# A nanobody against a helix and its flanking loops on an RloB family protein

The site on this RloB family protein from Lactobacillaceae mixes greasy side chains with acidic and basic ones. A binder must cover the hydrophobic surface without stranding a charge away from water or a partner.

Target: MARVKKERPLKKLIAIFVEGPTEKEYFEQLKQQKNLGGATAVRIDTLSGSGDYVDKAEKQIKSSPLFRKRNVTQKVLVYDANHASEKVLQSLFEKARRKGYDVAFSNVSFEVWLLAHFQVMTDKVISEERLVKLLSNHLNEGYGKGNPNHIAKILKGLESAHINTVTINDISFQRQATSVGKIIEGLL

Starting nanobody: EVQLAESGGGLVEPGGSLRLSCAASGRFSSVKLSGWGRQAPGKQRELVATISVDGTTNYVDSVKGRFTISRDNAKNTVYLQMNSLKPEDTAVYYCNAVWLRSRLKASVSWGQGTQVTVSS

Here is the predicted structure of the unmutated complex.
Amino acid sequence: MARVKKERPLKKLIAIFVEGPTEKEYFEQLKQQKNLGGATAVRIDTLSGSGDYVDKAEKQIKSSPLFRKRNVTQKVLVYDANHASEKVLQSLFEKARRKGYDVAFSNVSFEVWLLAHFQVMTDKVISEERLVKLLSNHLNEGYGKGNPNHIAKILKGLESAHINTVTINDISFQRQATSVGKIIEGLL
Amino acid sequence: EVQLAESGGGLVEPGGSLRLSCAASGRFSSVKLSGWGRQAPGKQRELVATISVDGTTNYVDSVKGRFTISRDNAKNTVYLQMNSLKPEDTAVYYCNAVWLRSRLKASVSWGQGTQVTVSS
Repeated sequence: MARVKKERPLKKLIAIFVEGPTEKEYFEQLKQQKNLGGATAVRIDTLSGSGDYVDKAEKQIKSSPLFRKRNVTQKVLVYDANHASEKVLQSLFEKARRKGYDVAFSNVSFEVWLLAHFQVMTDKVISEERLVKLLSNHLNEGYGKGNPNHIAKILKGLESAHINTVTINDISFQRQATSVGKIIEGLL
Repeated sequence: EVQLAESGGGLVEPGGSLRLSCAASGRFSSVKLSGWGRQAPGKQRELVATISVDGTTNYVDSVKGRFTISRDNAKNTVYLQMNSLKPEDTAVYYCNAVWLRSRLKASVSWGQGTQVTVSS
């Protein structure tokens, strides 16, 4: 008989993959301030470069020693429409579903979710440029992508953001929508 | 658990007025945001107006100045006063209520709808 080491269950991990510095900063501060994941550890990783985002996330999970020592129990991809074609989006969602990813999606951009921390959101599409202007107005200064001080101010309105988006928290490629709040509910 | 019942729909001539009512029952005190949406034949439902517990209102551009949302907390009822109605306003109108299930967990309830038809 080979020596059998007493095995402990692997510690659970939630993996959240983001596209850029704004989403990275947002989820890092959320994790720090709001006990994201509860007793389960959360890792937020940026997926960079072009190509299939689901395949990049899968590669990152396989290549990291952290994931080898952990039981990855939930995988989240944070993604927005950001000028992607509907065909590209449909392909992403199908593969994400097949590989067991939850998708926190925003049309047209993650700033829809950020603006919801300040005001009620509707299904009327607001351009990225207008979203930035509205955020700047609420912040009383020019909104900076990934700015930690802006994210800290925004997060003060998290309860409001859930209220302000629940009527648009489905997936839509044509109307203003964001499922970020629904995904965050599942992580708290 | 908030249940909603709409009333006040009907047939009206262009330029006319209607007042829709939305009676809420259940855990009304947990409602944080109320609103109206509408769905025209062959179209997706669109939000029309909202009112927050603090009285803040929002409207889509196509109804600004013509529609007014209001709330009567004593009656647990939300209203949509629709003036200067146009044929384009023809739709089934649905009220909604956004309520908290728990901390940072929100849900929406929708009513069954009431028909508004604007035609000469």

Both chains are numbered sequentially, not by an antibody scheme. Nothing here is measured in a lab: the structures are computed, and so is every outcome.

At the start, the binder's CDR1 and CDR3 lie against the target's helical Ile163 and its neighbours, while the framework meets the target loop around Asp123. In each round, a script makes one or two swaps in the incumbent, the best design so far.

## CDR1 and CDR3 along the helix

What happens with K32R and V108I, where the binder's Lys32 rests on target Ile163 and its Val108 on target Val166 and Thr167? The prediction is about level, so the incumbent stays. Arg32 keeps its contact, but Ile108 loses Thr167, and binder Leu47 and Thr50 shed contacts. These conservative swaps seem to add nothing.

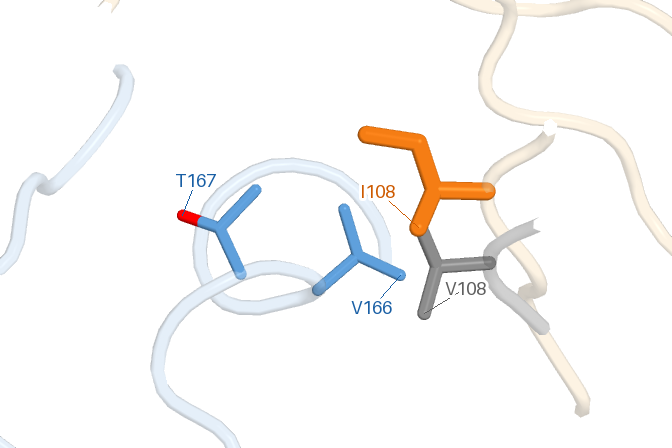
V108I beside target Val166 and Thr167, with the old side chain gray, the new one orange and target residues blue. The close-ups each come from a single predicted structure, whose polar contacts are dashed; the discussion ignores those that don't recur across predictions.

How do L100N and S107D fare, given that Leu100 leans on target Ile163 and Ser107 grazes target Val166? The pair comes out far behind in the prediction, with no reliable docking. Polar groups may suit these greasy neighbours poorly, but neither swap can be singled out.

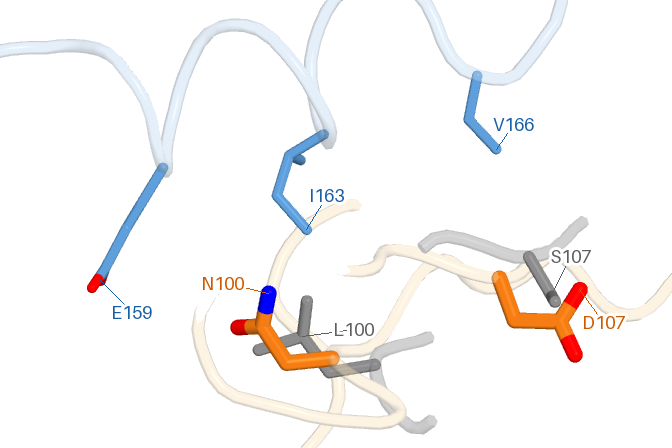
L100N and S107D with target Glu159, Ile163 and Val166.

What about L100Y with K105A, replacing the leucine on target Ile163 and a lysine lying against target Glu185? Predicted affinity is much lower, and the model cannot place the binder with confidence. The ring's bulk or the loss of a positive charge near Glu185 could be responsible.

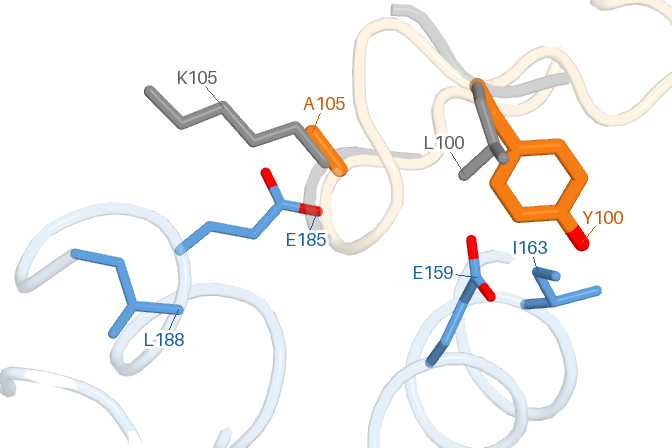
L100Y and K105A laid onto the earlier design's pose, with target Glu159, Ile163, Glu185 and Leu188.

Ala106 sits against target His162 and Val166, its backbone hydrogen-bonded to target Glu185, while Ser107 skims Val166; what do A106H and S107W do? They are predicted to be very harmful. No dependable pose emerges, perhaps because the rings crowd a close-fitting stretch of CDR3.

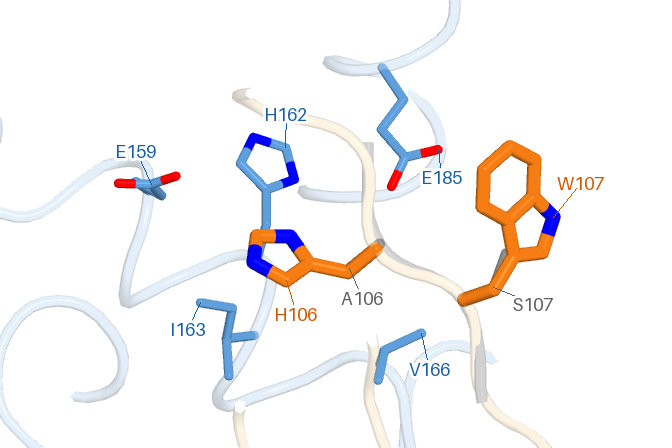
A106H and S107W laid onto the earlier design's pose, with target His162, Ile163, Val166 and Glu185.

And A106I alone, at that same spot beside target His162, Val166 and Glu185? It badly underperforms in silico, leaving the binding mode uncertain. Since even a hydrophobic replacement fares poorly, size is the likely problem: the backbone may need to lie close to reach Glu185.

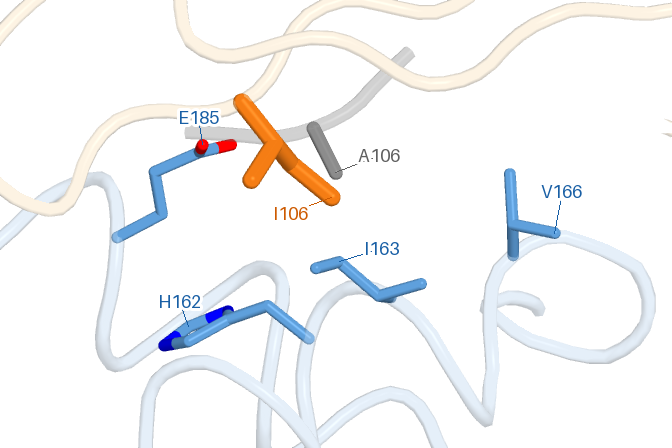
A106I with target His162, Ile163, Val166 and Glu185.

Binder Val98 touches target Ile163 and Val166, so how does V98F compare? It falls far behind in the prediction, with no trustworthy pose. Phenylalanine matches these partners chemically, but there is probably too little room for it.

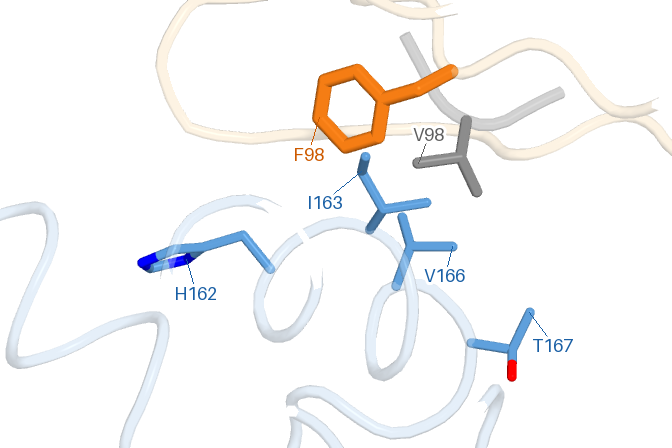
V98F with target His162, Ile163, Val166 and Thr167.

What follows from K32Q and R101L, where Lys32 contacts target Ile163 and Arg101 forms a salt bridge with target Glu185? Predicted affinity drops steeply, and the model settles on no clear arrangement. Leucine cannot make that salt bridge, a plausible cause, although Gln32 may contribute.

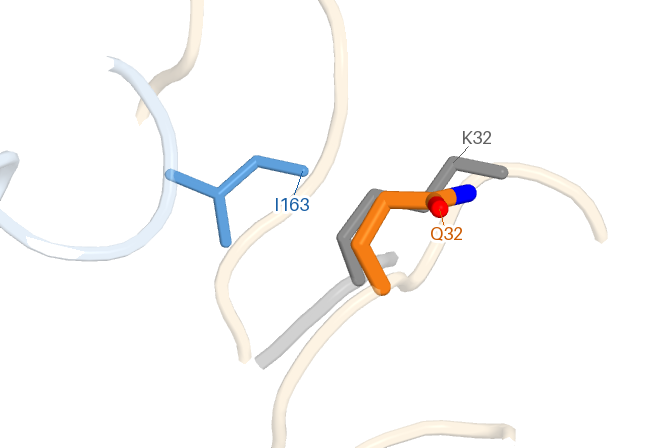
K32Q beside target Ile163.

Ser107 only brushes target Val166; what is the effect of S107K? It is predicted to be harmful. Lys107 makes the same faint contact, while the binder loses Arg101's salt bridge, Leu47's backbone hydrogen bond to target Asp123 and Val108's contact with target Thr167. The swap may shift how the binder sits.

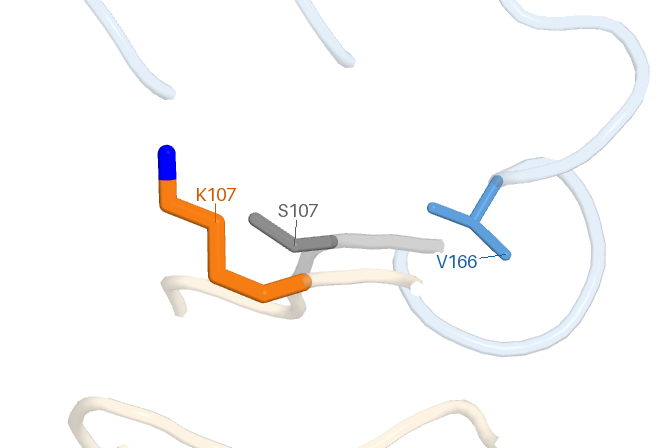
S107K beside target Val166.

## The CDR3 tip and the hydrophobic patch

Binder Leu104 nestles among target Leu158, Glu159, His162 and Leu188; what does L104Y bring? It comes out ahead in the prediction and becomes the incumbent. Tyr104 keeps the same partners. Its broad ring probably covers them more fully, and its hydroxyl suits a partly polar setting.

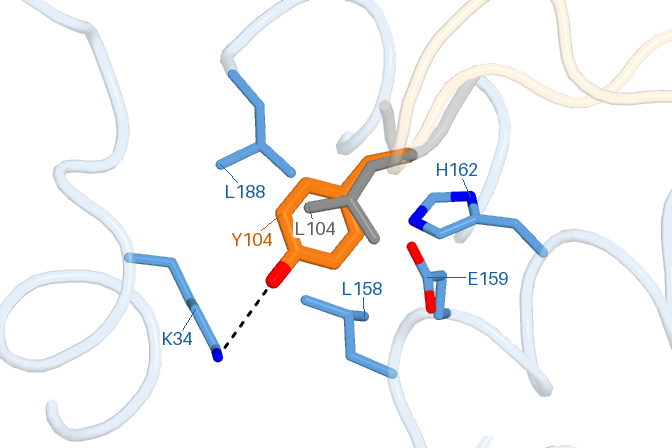
L104Y with target Lys34, Leu158, Glu159, His162 and Leu188.

What comes of L33I with V98A, where Leu33 lies on target Val120 and Ile163, and Val98 on Ile163 and Val166? Predicted affinity is higher, and both swaps carry forward. Ile33 keeps its partners, Ala98 gives up Val166, and binder Ala106 now reaches Ile163. A smaller residue at 98 may let CDR3 settle closer, but the credit cannot be divided.

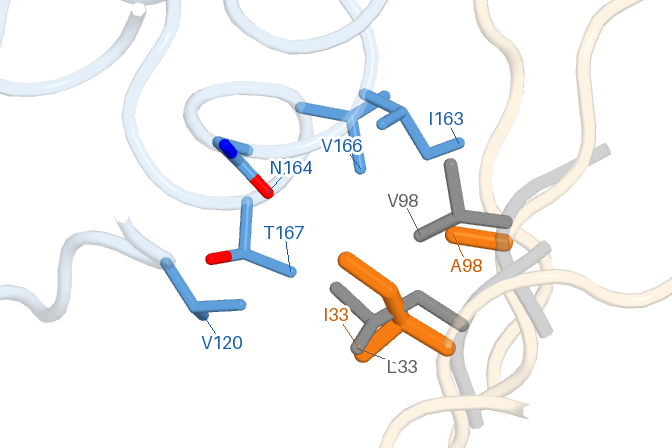
L33I and V98A with target Val120, Ile163, Asn164, Val166 and Thr167.

With Ala98 on target Ile163 and Arg101 paired with target Glu185, how do A98K and R101Y perform? They underperform by a wide margin in silico. Lys98 touches Ile163 and Val166, while Tyr101 hardly meets Glu185. Binder Ile33 loses target Val120, and Leu47 loses its hold on target Thr122 and Asp123. A long, charged residue in a tight spot and a missing salt bridge are both suspects.

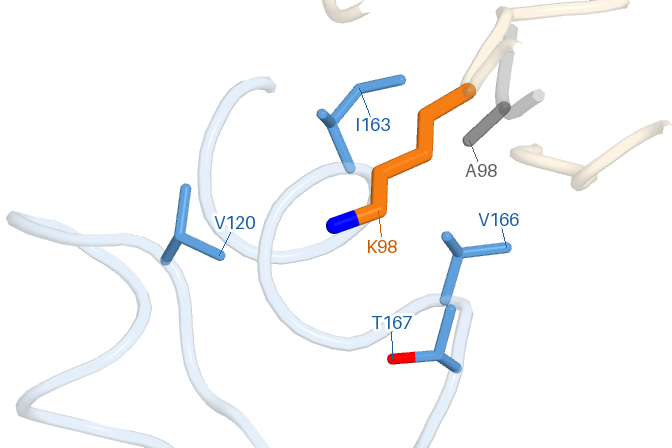
A98K with target Val120, Ile163, Val166 and Thr167.

The binder's Ser34 has no consistent contact with the target, so what does S34M do? It outperforms the incumbent in silico and replaces it. Met34 makes no steady contact either, yet binder Ala106 regains its backbone hydrogen bond to target Glu185, and Val108 its contact with target Thr167. The effect is presumably indirect, perhaps through better support for CDR3.

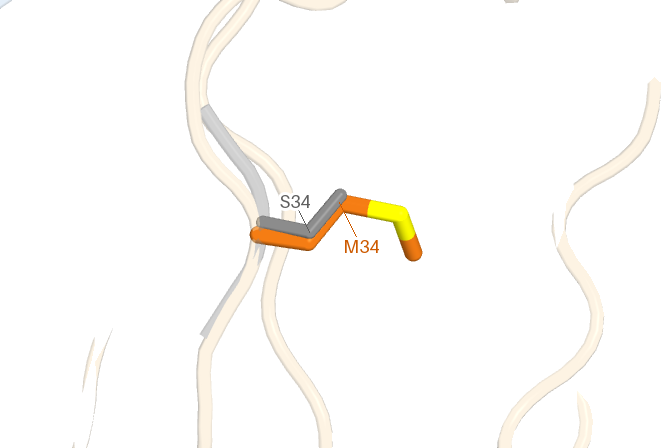
S34M, with no target residue close enough to be drawn.

## Around the target's Glu159, Ile163 and Val120

What of L100R with R103K, where Leu100 rests on target Ile163 and Arg103 forms a salt bridge with target Glu159, close to the like charge of target Lys34? The pair is predicted to be harmless, and the incumbent stands. Lys103 keeps the bridge without that close approach, while Arg100 only grazes Glu159 and Ile163. Either basic residue seems adequate at 103.

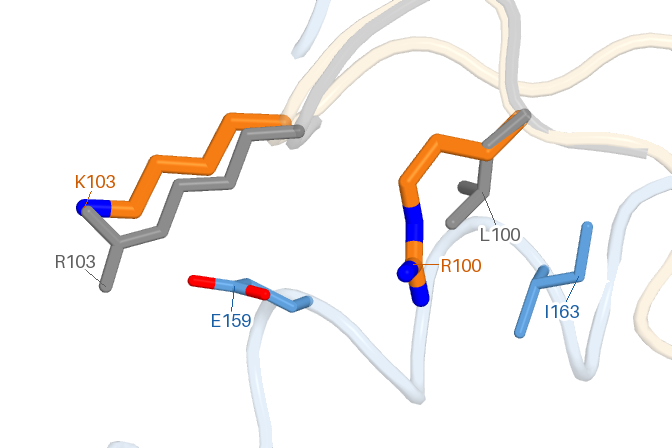
L100R and R103K with target Glu159 and Ile163.

Binder Trp99 makes glancing contact with target Ile163; does W99Y matter? Predicted affinity is about the same, and the swap is not kept. Tyr99 is equally peripheral, which probably explains why either ring serves.

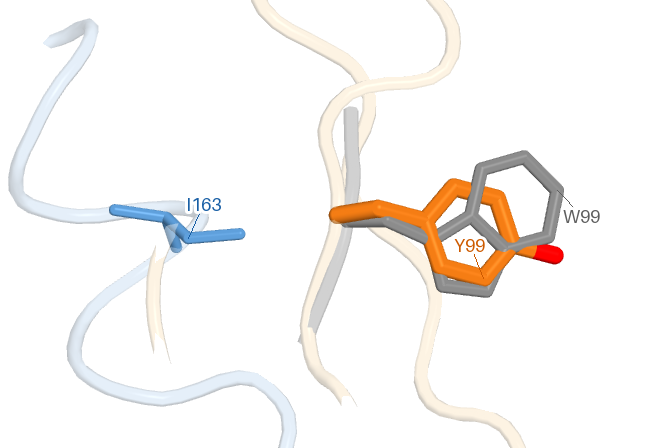
W99Y beside target Ile163.

What does L100R do by itself, replacing the leucine on target Ile163? It roughly ties with the incumbent in the prediction, so Leu100 remains. Arg100 again skims Glu159 and Ile163. Close packing here appears dispensable, or the nearby acid compensates for its loss.

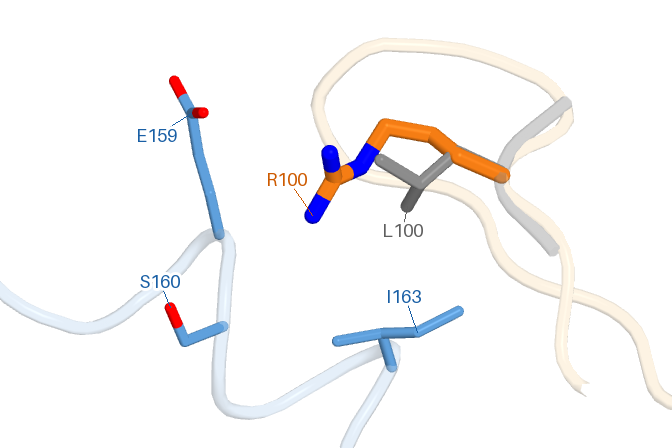
L100R with target Glu159, Ser160 and Ile163.

Binder Ile33 spans target Val120 and Ile163; how does I33K fare? It is predicted to be very harmful. Lys33 keeps those contacts and hydrogen-bonds to target Asn164, and binder Gln44 packs against target Arg175, but Leu47 comes away from target Asp123. Burying a charge between greasy residues probably costs more than the new bond repays.

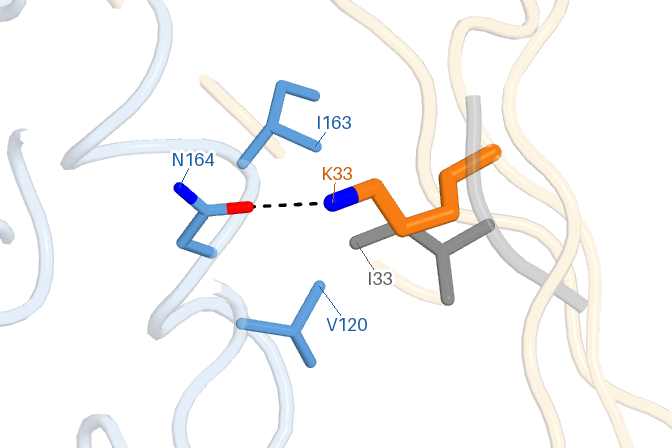
I33K with target Val120, Ile163 and Asn164.

Thr50 in CDR2 now scarcely reaches target Val120, so what does T50M change? It comes out about even in the prediction and is left aside. Met50 settles against Val120 and target Thr122, while binder Val108 loses target Thr167. The gain and loss may cancel.

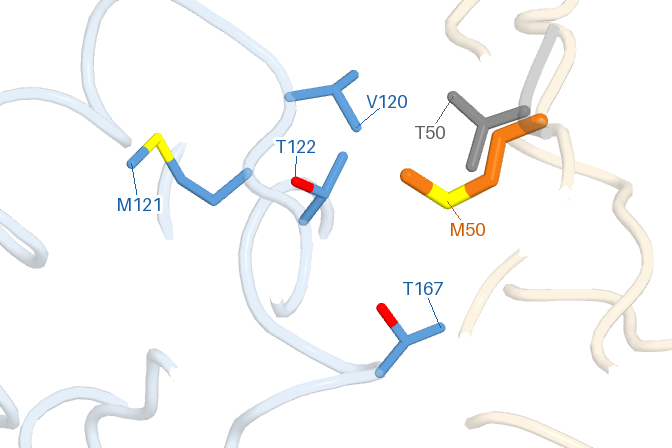
T50M with target Val120, Met121, Thr122 and Thr167.

## The whole interface

The best design carries L33I, S34M, V98A and L104Y. It comes out far ahead of the start in the prediction, with a confidently modelled interface.

Final nanobody: EVQLAESGGGLVEPGGSLRLSCAASGRFSSVKIMGWGRQAPGKQRELVATISVDGTTNYVDSVKGRFTISRDNAKNTVYLQMNSLKPEDTAVYYCNAAWLRSRYKASVSWGQGTQVTVSS

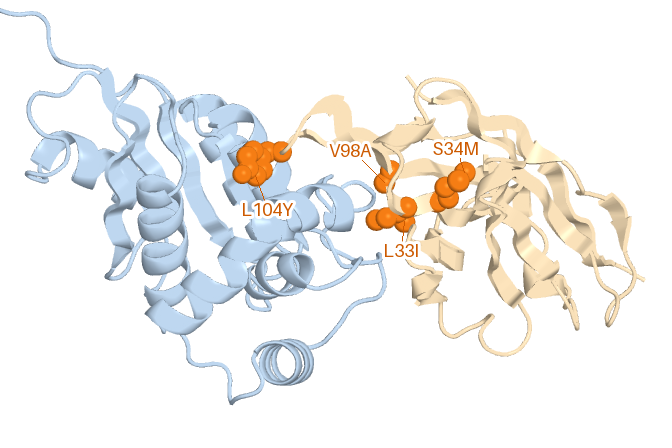
The final complex, with the target pale blue, the binder pale orange and the side chains that differ from the start as orange spheres.

The predictions favor a close, largely nonpolar fit around the target's Ile163 and Val166. On the binder, that means a branched hydrophobic residue at 33, small residues at 98 and 106, and valine at 108. Position 104 prefers tyrosine to leucine: in the final model, its ring lies among target Leu158, Glu159, His162 and Leu188, and it hydrogen-bonds to target Lys34. Methionine at binder position 34 appears to help indirectly.

Around this core, the favored design pairs Arg101 with target Glu185, a basic residue at 103 with target Glu159, and Asp61 with target Lys124, though none of these bridges is tested alone. It also keeps backbone hydrogen bonds from Leu47 to target Asp123 and from Ala106 to Glu185. Binder positions 50, 99 and 100 accept some variation. The predictions argue against bulk at 98 or 106, lysine at 33 or 107 and, less certainly, giving up the positive charge at 101.